The target was the transcriptional regulator AbiEi, a type IV toxin-antitoxin system antitoxin from Bowdeniella.

Target sequence: MHSPIAHLRPTGPSDAVIDPLLETDSWQLGFLTTNPSLLPIRSDPDLRSRIVSHRLQGDYVIAGRSALFVWGARVPDIHEIYPRAKAPPPGTRVLDVHLHYRDFVRFGSRVVTEPYRSIMDTLSVHGLTYLSDIIDLRSRISSSKLAHRCRASKIARPVWEEVVEILEMMGH

Starting binder: SDDDDSDYRKILVIVNIYTPEGRKPVRLFVKVKKTESIESKVEEFKEIGRERFLKKNPKSKIKRIDVDIYPLKNDDDDD

Here is the predicted structure of the unmutated complex.
């Protein structure tokens, strides 16, 4: 189960003052999913990955902040991908860290980095800038496994230790 | 009689400061009385985050502010 009920964010989509540019992008993609009977789908990784592929034609792996979105975070202002073909989709940030795509999850033809790799890539590229987006994945991860994965990485120790400490304080 | 930790809940507040250069988080670790509404304190959290951000970035322009609020487990502190 990927949607714990323990706490909805007080600043959820209706309460948050979302940057109008981000909201415009989300509303354009989300008009098809604004039906009240589809509200549970908003937390569904399969549906979220379809939202990404609706905007981005091509052959790629959904990664970084875009993978965080698939797993439950807010939509990024620029999608992040690993290209699988020579030409990445226009308007994307290509992740150029040589990370193997063995840590992938498939939703049909769509390929997404699994939650731990998504967090690690985001920490590698952005540091703690998107900490709240990382925390939004807390129901899908454990702090001990994240620490184990990060310890074997090149991510700066103070950066990933702060995330692990926060997750531990949350009981994850 | 009791200002011990059992009368409080711990929360993490991430104050998102939106600037022309992007989103800048400010982290707040806060104890709130269990009887208080967290929602009633949102504007206070925004102001604390604004003040801390401007202290470090006094000439920055702020477009808007929102917050993300996460409960922290009290039981983990008691083990």

All structures and outcomes here were computed by structure prediction, and binding was never measured.

## Design 1

R64I was predicted to bind more tightly than the starting binder and became the incumbent. Neither arginine nor isoleucine at this third-strand position held a steady contact with the target, so the interface did not explain the gain. Isoleucine favors β-strands and may have helped the binder's own fold.

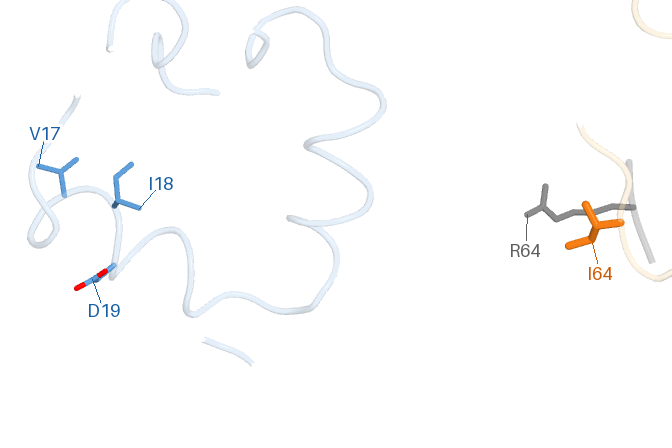
R64I near target Val17, Ile18 and Asp19, with the old side chain in gray, the new one in orange and target residues in blue. Dashes in these pictures mark polar contacts in a single prediction; the text follows the consensus of the predictions, so the two can differ.

## Design 2

L72W was predicted to bind much more weakly than the incumbent. Tryptophan in this loop still lay against target Met169 and Met170, but binder Leu12, Pro25 and Arg27 lost their respective contacts with target Ile166, Thr129 and Leu131. The bulky ring may have pried the sheet away.

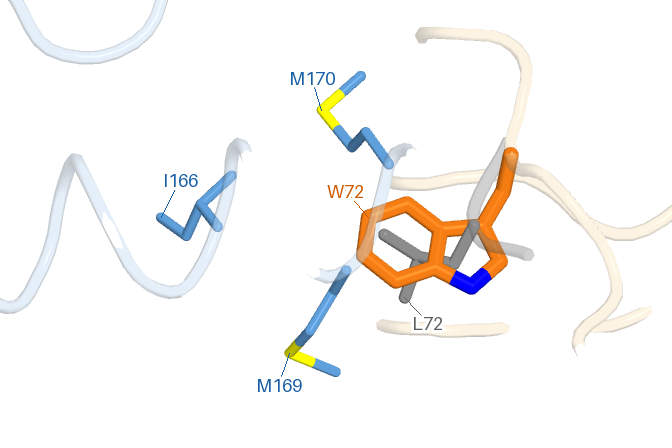
L72W beside target Ile166, Met169 and Met170.

## Design 3

With N16W, predicted binding was far weaker. Asn16, on the first strand, had only grazed target Arg74 and Ser132, and the mutant could not be placed reliably. There may have been too little room for tryptophan.

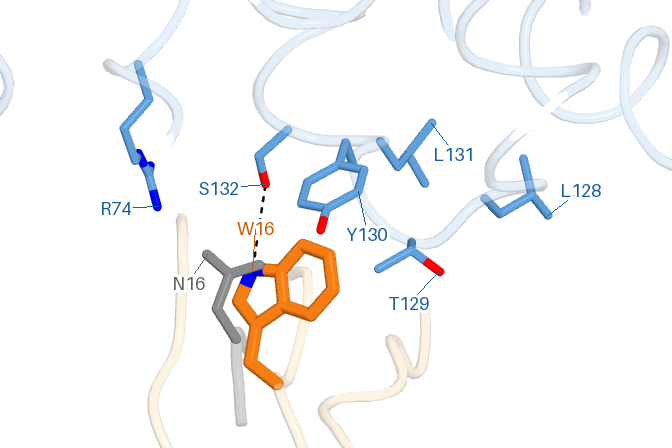
N16W with target Arg74 and Leu128 through Ser132.

## Design 4

R23W+F29L+K73Y was also predicted to bind far more weakly. In the incumbent, Arg23 lay against target Tyr130 and formed a salt bridge with Asp133, Phe29 covered target Met169, and Lys73 met target Met169 and Gly171. The mutant's placement was too uncertain to show which mutation mattered.

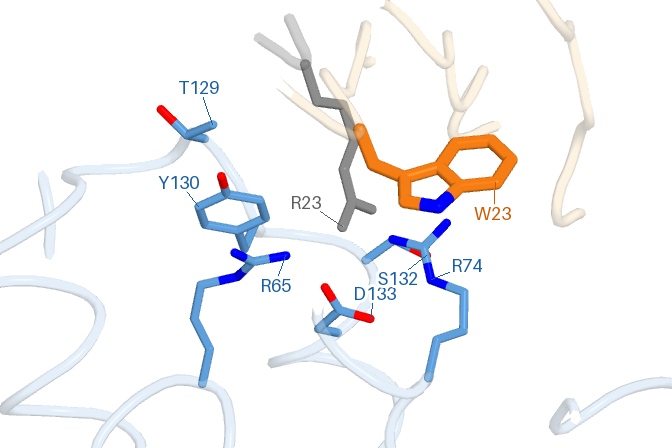
R23W with target Arg65, Arg74, Thr129, Tyr130, Ser132 and Asp133.

## Design 5

P25H was predicted to bind more weakly. Pro25, on the second strand, had rested against target Thr129. Histidine touched both Leu128 and Thr129 and hydrogen-bonded to their backbone, so added contacts did not account for the result. Proline's rigidity may have been worth more.

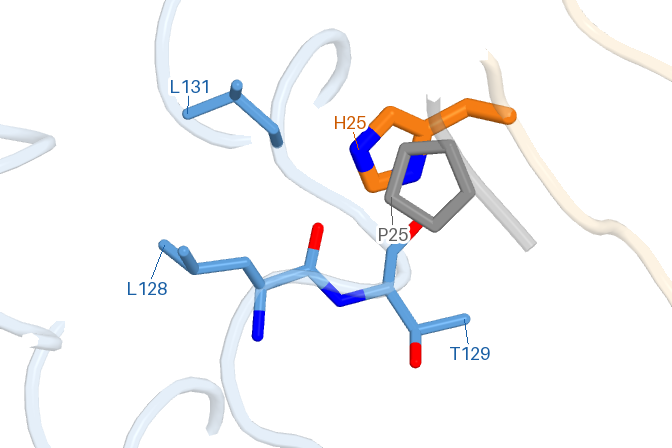
P25H beside target Leu128, Thr129 and Leu131.

## Design 6

For I14M+F29M, the prediction was much weaker binding. Ile14, on the first strand, had contacted target Leu131 and Ser132, whereas methionine kept only Leu131. Binder Met29 only brushed target Met169. Despite new contacts elsewhere, binder Leu12 left target Ile166 and Arg23 left target Tyr130. Flexible methionines may have filled these sites less well than the stiffer originals.

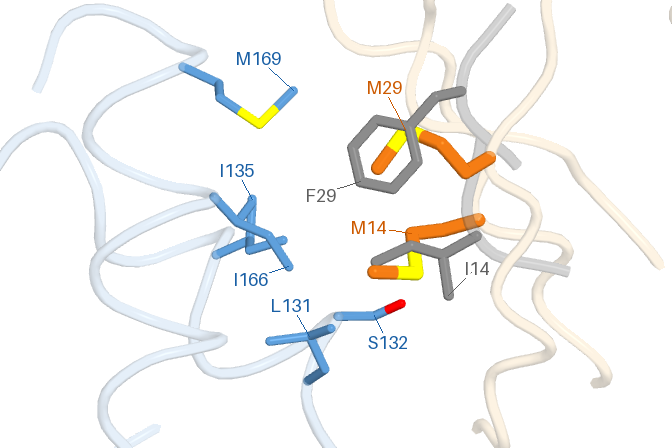
I14M+F29M with target Leu131, Ser132, Ile135, Ile166 and Met169.

## Design 7

D66P+L72V was predicted to bind far more weakly. Proline gave up Asp66's slight contact with target Arg74, and the shorter valine scarcely reached target Met169 and Met170. The binder shifted, losing contacts with target Ile166 and Leu131. A strand distorted by proline, an underfilled methionine patch or both could have been responsible.

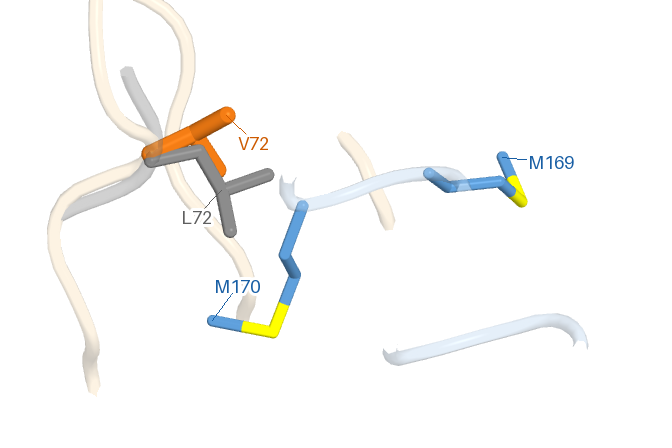
L72V beside target Met169 and Met170, with the old binder overlaid on the new pose.

## Design 8

I14L weakened predicted binding. Leucine still contacted target Leu131 and Ser132, but binder Asp68 no longer nestled against Ser132, and Tyr70 lost its hydrogen bond to target Asp136. Moving the side chain's branch point apparently disturbed the neighboring strand.

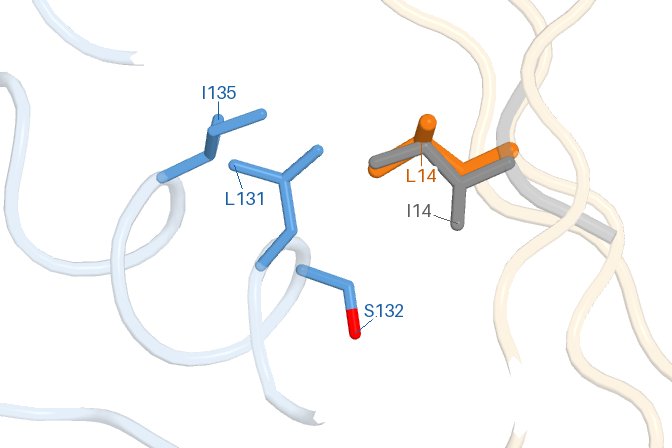
I14L beside target Leu131, Ser132 and Ile135.

## Design 9

I14V was predicted to bind about as tightly as the incumbent, which stayed in place. Valine made only light contact with target Leu131, Ser132 and Ile135. Set against leucine, this suggested that β-branching, which valine shares with isoleucine, mattered more than size.

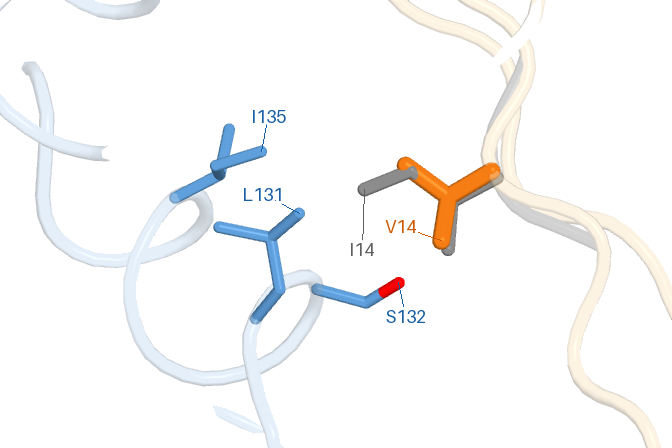
I14V beside target Leu131, Ser132 and Ile135.

## Design 10

Predicted binding was much weaker for R27Q+D68G. On the second strand, glutamine kept Arg27's contact with target Leu131 but lost its salt bridge to Glu162. On the third, glycine removed Asp68's salt bridge to target Arg74 and hydrogen bond to Ser132, and may have loosened the strand. The binder also moved on the target.

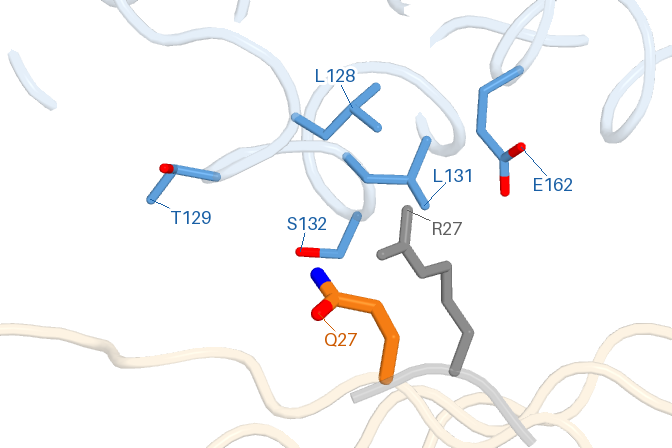
R27Q with target Leu128, Thr129, Leu131, Ser132 and Glu162.

## Design 11

V13A+R27L was predicted to bind more tightly and became the incumbent. Position 13 had no lasting target contact before or after. Leu27 gave up the salt bridge to target Glu162 but stayed against Leu131, a natural hydrophobic partner, while binder Lys73 gained contact with target Met170. Neither mutation was tested alone, but the bridge appeared dispensable, pointing toward D68G as the likelier problem in design 10.

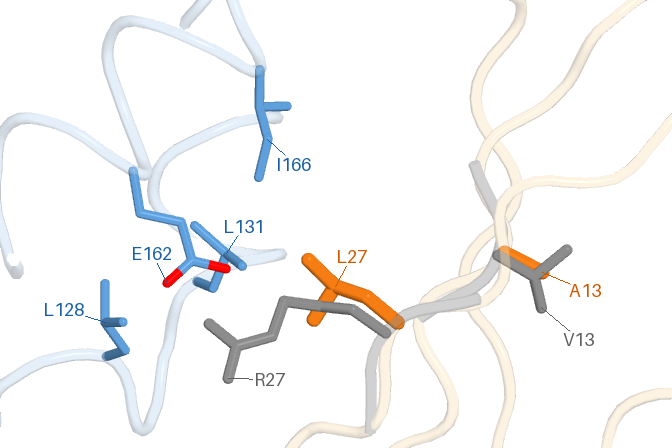
V13A+R27L with target Leu128, Leu131, Glu162 and Ile166.

## Design 12

I14N+L27V+F29P was predicted to bind much more weakly than the new incumbent. Asn14 hydrogen-bonded to target Ser132 but left Leu131, Val27 contacted target Ile166 instead of Leu131, and Pro29 hardly reached target Met169. The binder settled in a different position. Uncovering Leu131 and putting proline in a strand were both plausible causes.

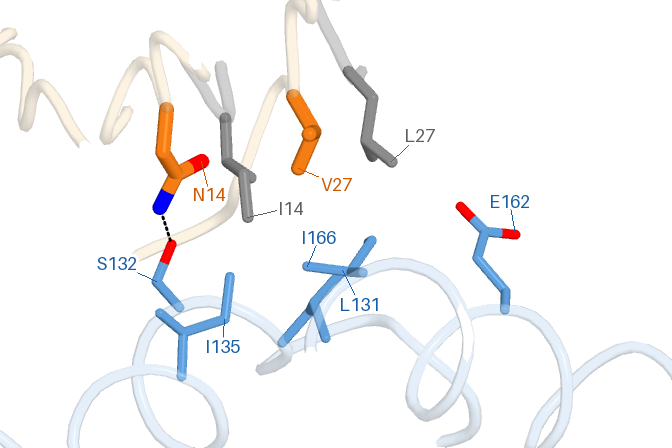
I14N+L27V with target Leu131, Ser132, Ile135, Glu162 and Ile166.

## Design 13

F29Y+E51K+P71K gave tighter predicted binding and was carried forward as the incumbent. Tyr29 kept an aromatic ring against target Met169. Position 51, in the binder's helix, still had no steady target contact, and Lys71 skimmed target Met170 just as proline had. These largely unchanged contacts neither explained the gain nor singled out a mutation.

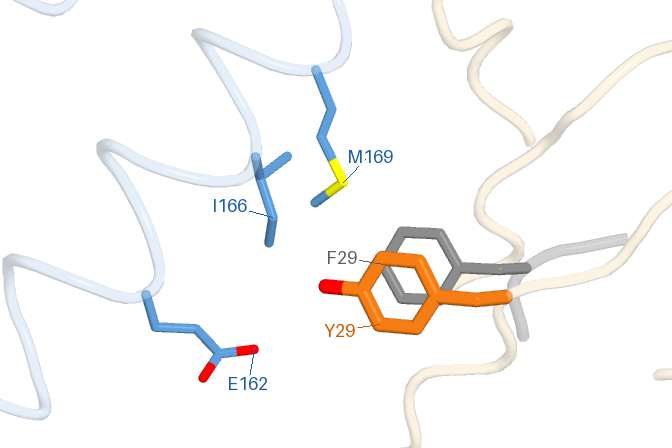
F29Y beside target Glu162, Ile166 and Met169.

## Design 14

L12I+R23H+D68N was predicted to bind more weakly. Ile12 kept leucine's contact with target Ile166. His23 escaped the like charges of target Arg65 and Arg74 and hydrogen-bonded to the Thr129 backbone, but lost the salt bridge to Asp133. Asn68 still touched target Ser132, without the hydrogen bond or the bridge to Arg74. The lost charge pairs probably outweighed the gains.

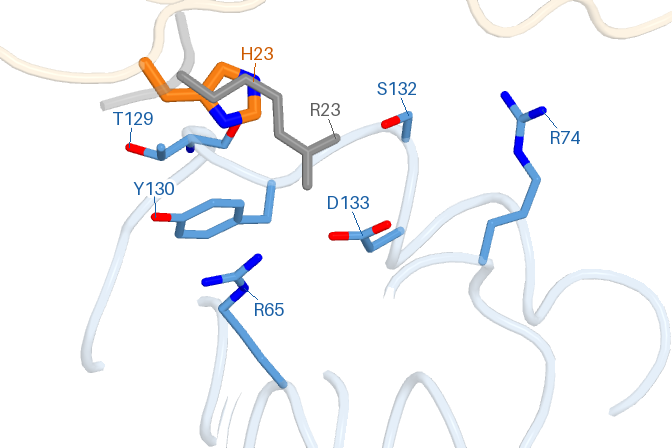
R23H with target Arg65, Arg74, Thr129, Tyr130, Ser132 and Asp133.

## Design 15

For L12F+Y18A+Y70M, binding was predicted to be far weaker. In the incumbent, Leu12 contacted target Ile166 and Tyr18 hydrogen-bonded to target Arg74. Tyr70 lay among target Ser132, Ile135, Arg138 and Met170, hydrogen-bonding to Asp136 and the Ser132 backbone. Alanine and methionine lacked tyrosine's ring and hydroxyl, but no trustworthy complex emerged to separate the mutations' effects.

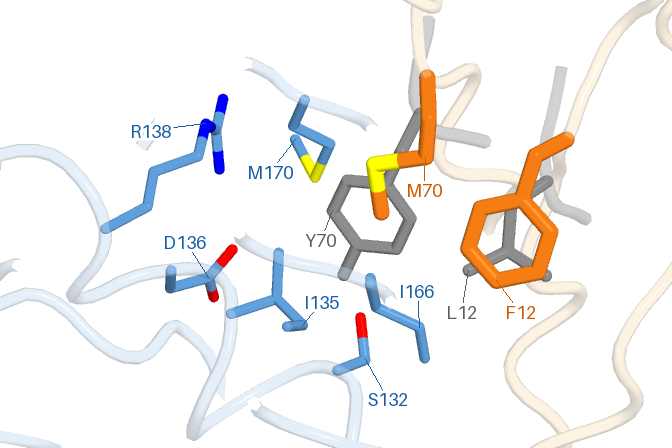
L12F+Y70M with target Ser132, Ile135, Asp136, Arg138, Ile166 and Met170.

## Final design

The best was design 13, carrying V13A+R27L+F29Y+E51K+R64I+P71K. It was predicted to bind much more tightly than the starting binder, with a confidently modelled interface.

Final binder: SDDDDSDYRKILAIVNIYTPEGRKPVLLYVKVKKTESIESKVEEFKEIGRKRFLKKNPKSKIKIIDVDIYKLKNDDDDD

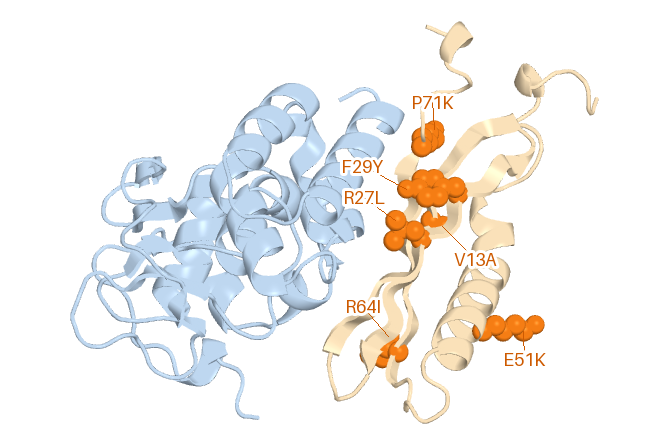
The final complex, with the target in pale blue, the binder in pale orange and side chains that differ from the start as orange spheres.

## What the target wants

The predictions favored a binder sheet with closely fitting side chains over the target's hydrophobic helix surfaces. That meant β-branched isoleucine or valine at binder position 14 and leucine at 27 against target Leu131, Leu12 against target Ile166, an aromatic ring at 29 against target Met169, and Leu72 against target Met169 and Met170. Pro25 was preferred to histidine beside target Thr129.

The favored polar contacts joined binder Arg23 to target Asp133, binder Asp68 to target Arg74 and Ser132, binder Tyr18 and Asp66 to Arg74, and binder Tyr70 to target Ser132 and Asp136. Binder Lys73 added a backbone hydrogen bond to target Met169. These positions were changed only in combinations, so their individual worth remained uncertain. A salt bridge to target Glu162 appeared unnecessary.

The predictions argued against tryptophan at binder positions 16 or 72 and leucine at 14. Less directly, they disfavored removing the charges at 23 and 68, or introducing proline or glycine at 29, 66 and 68 in the contacting strands.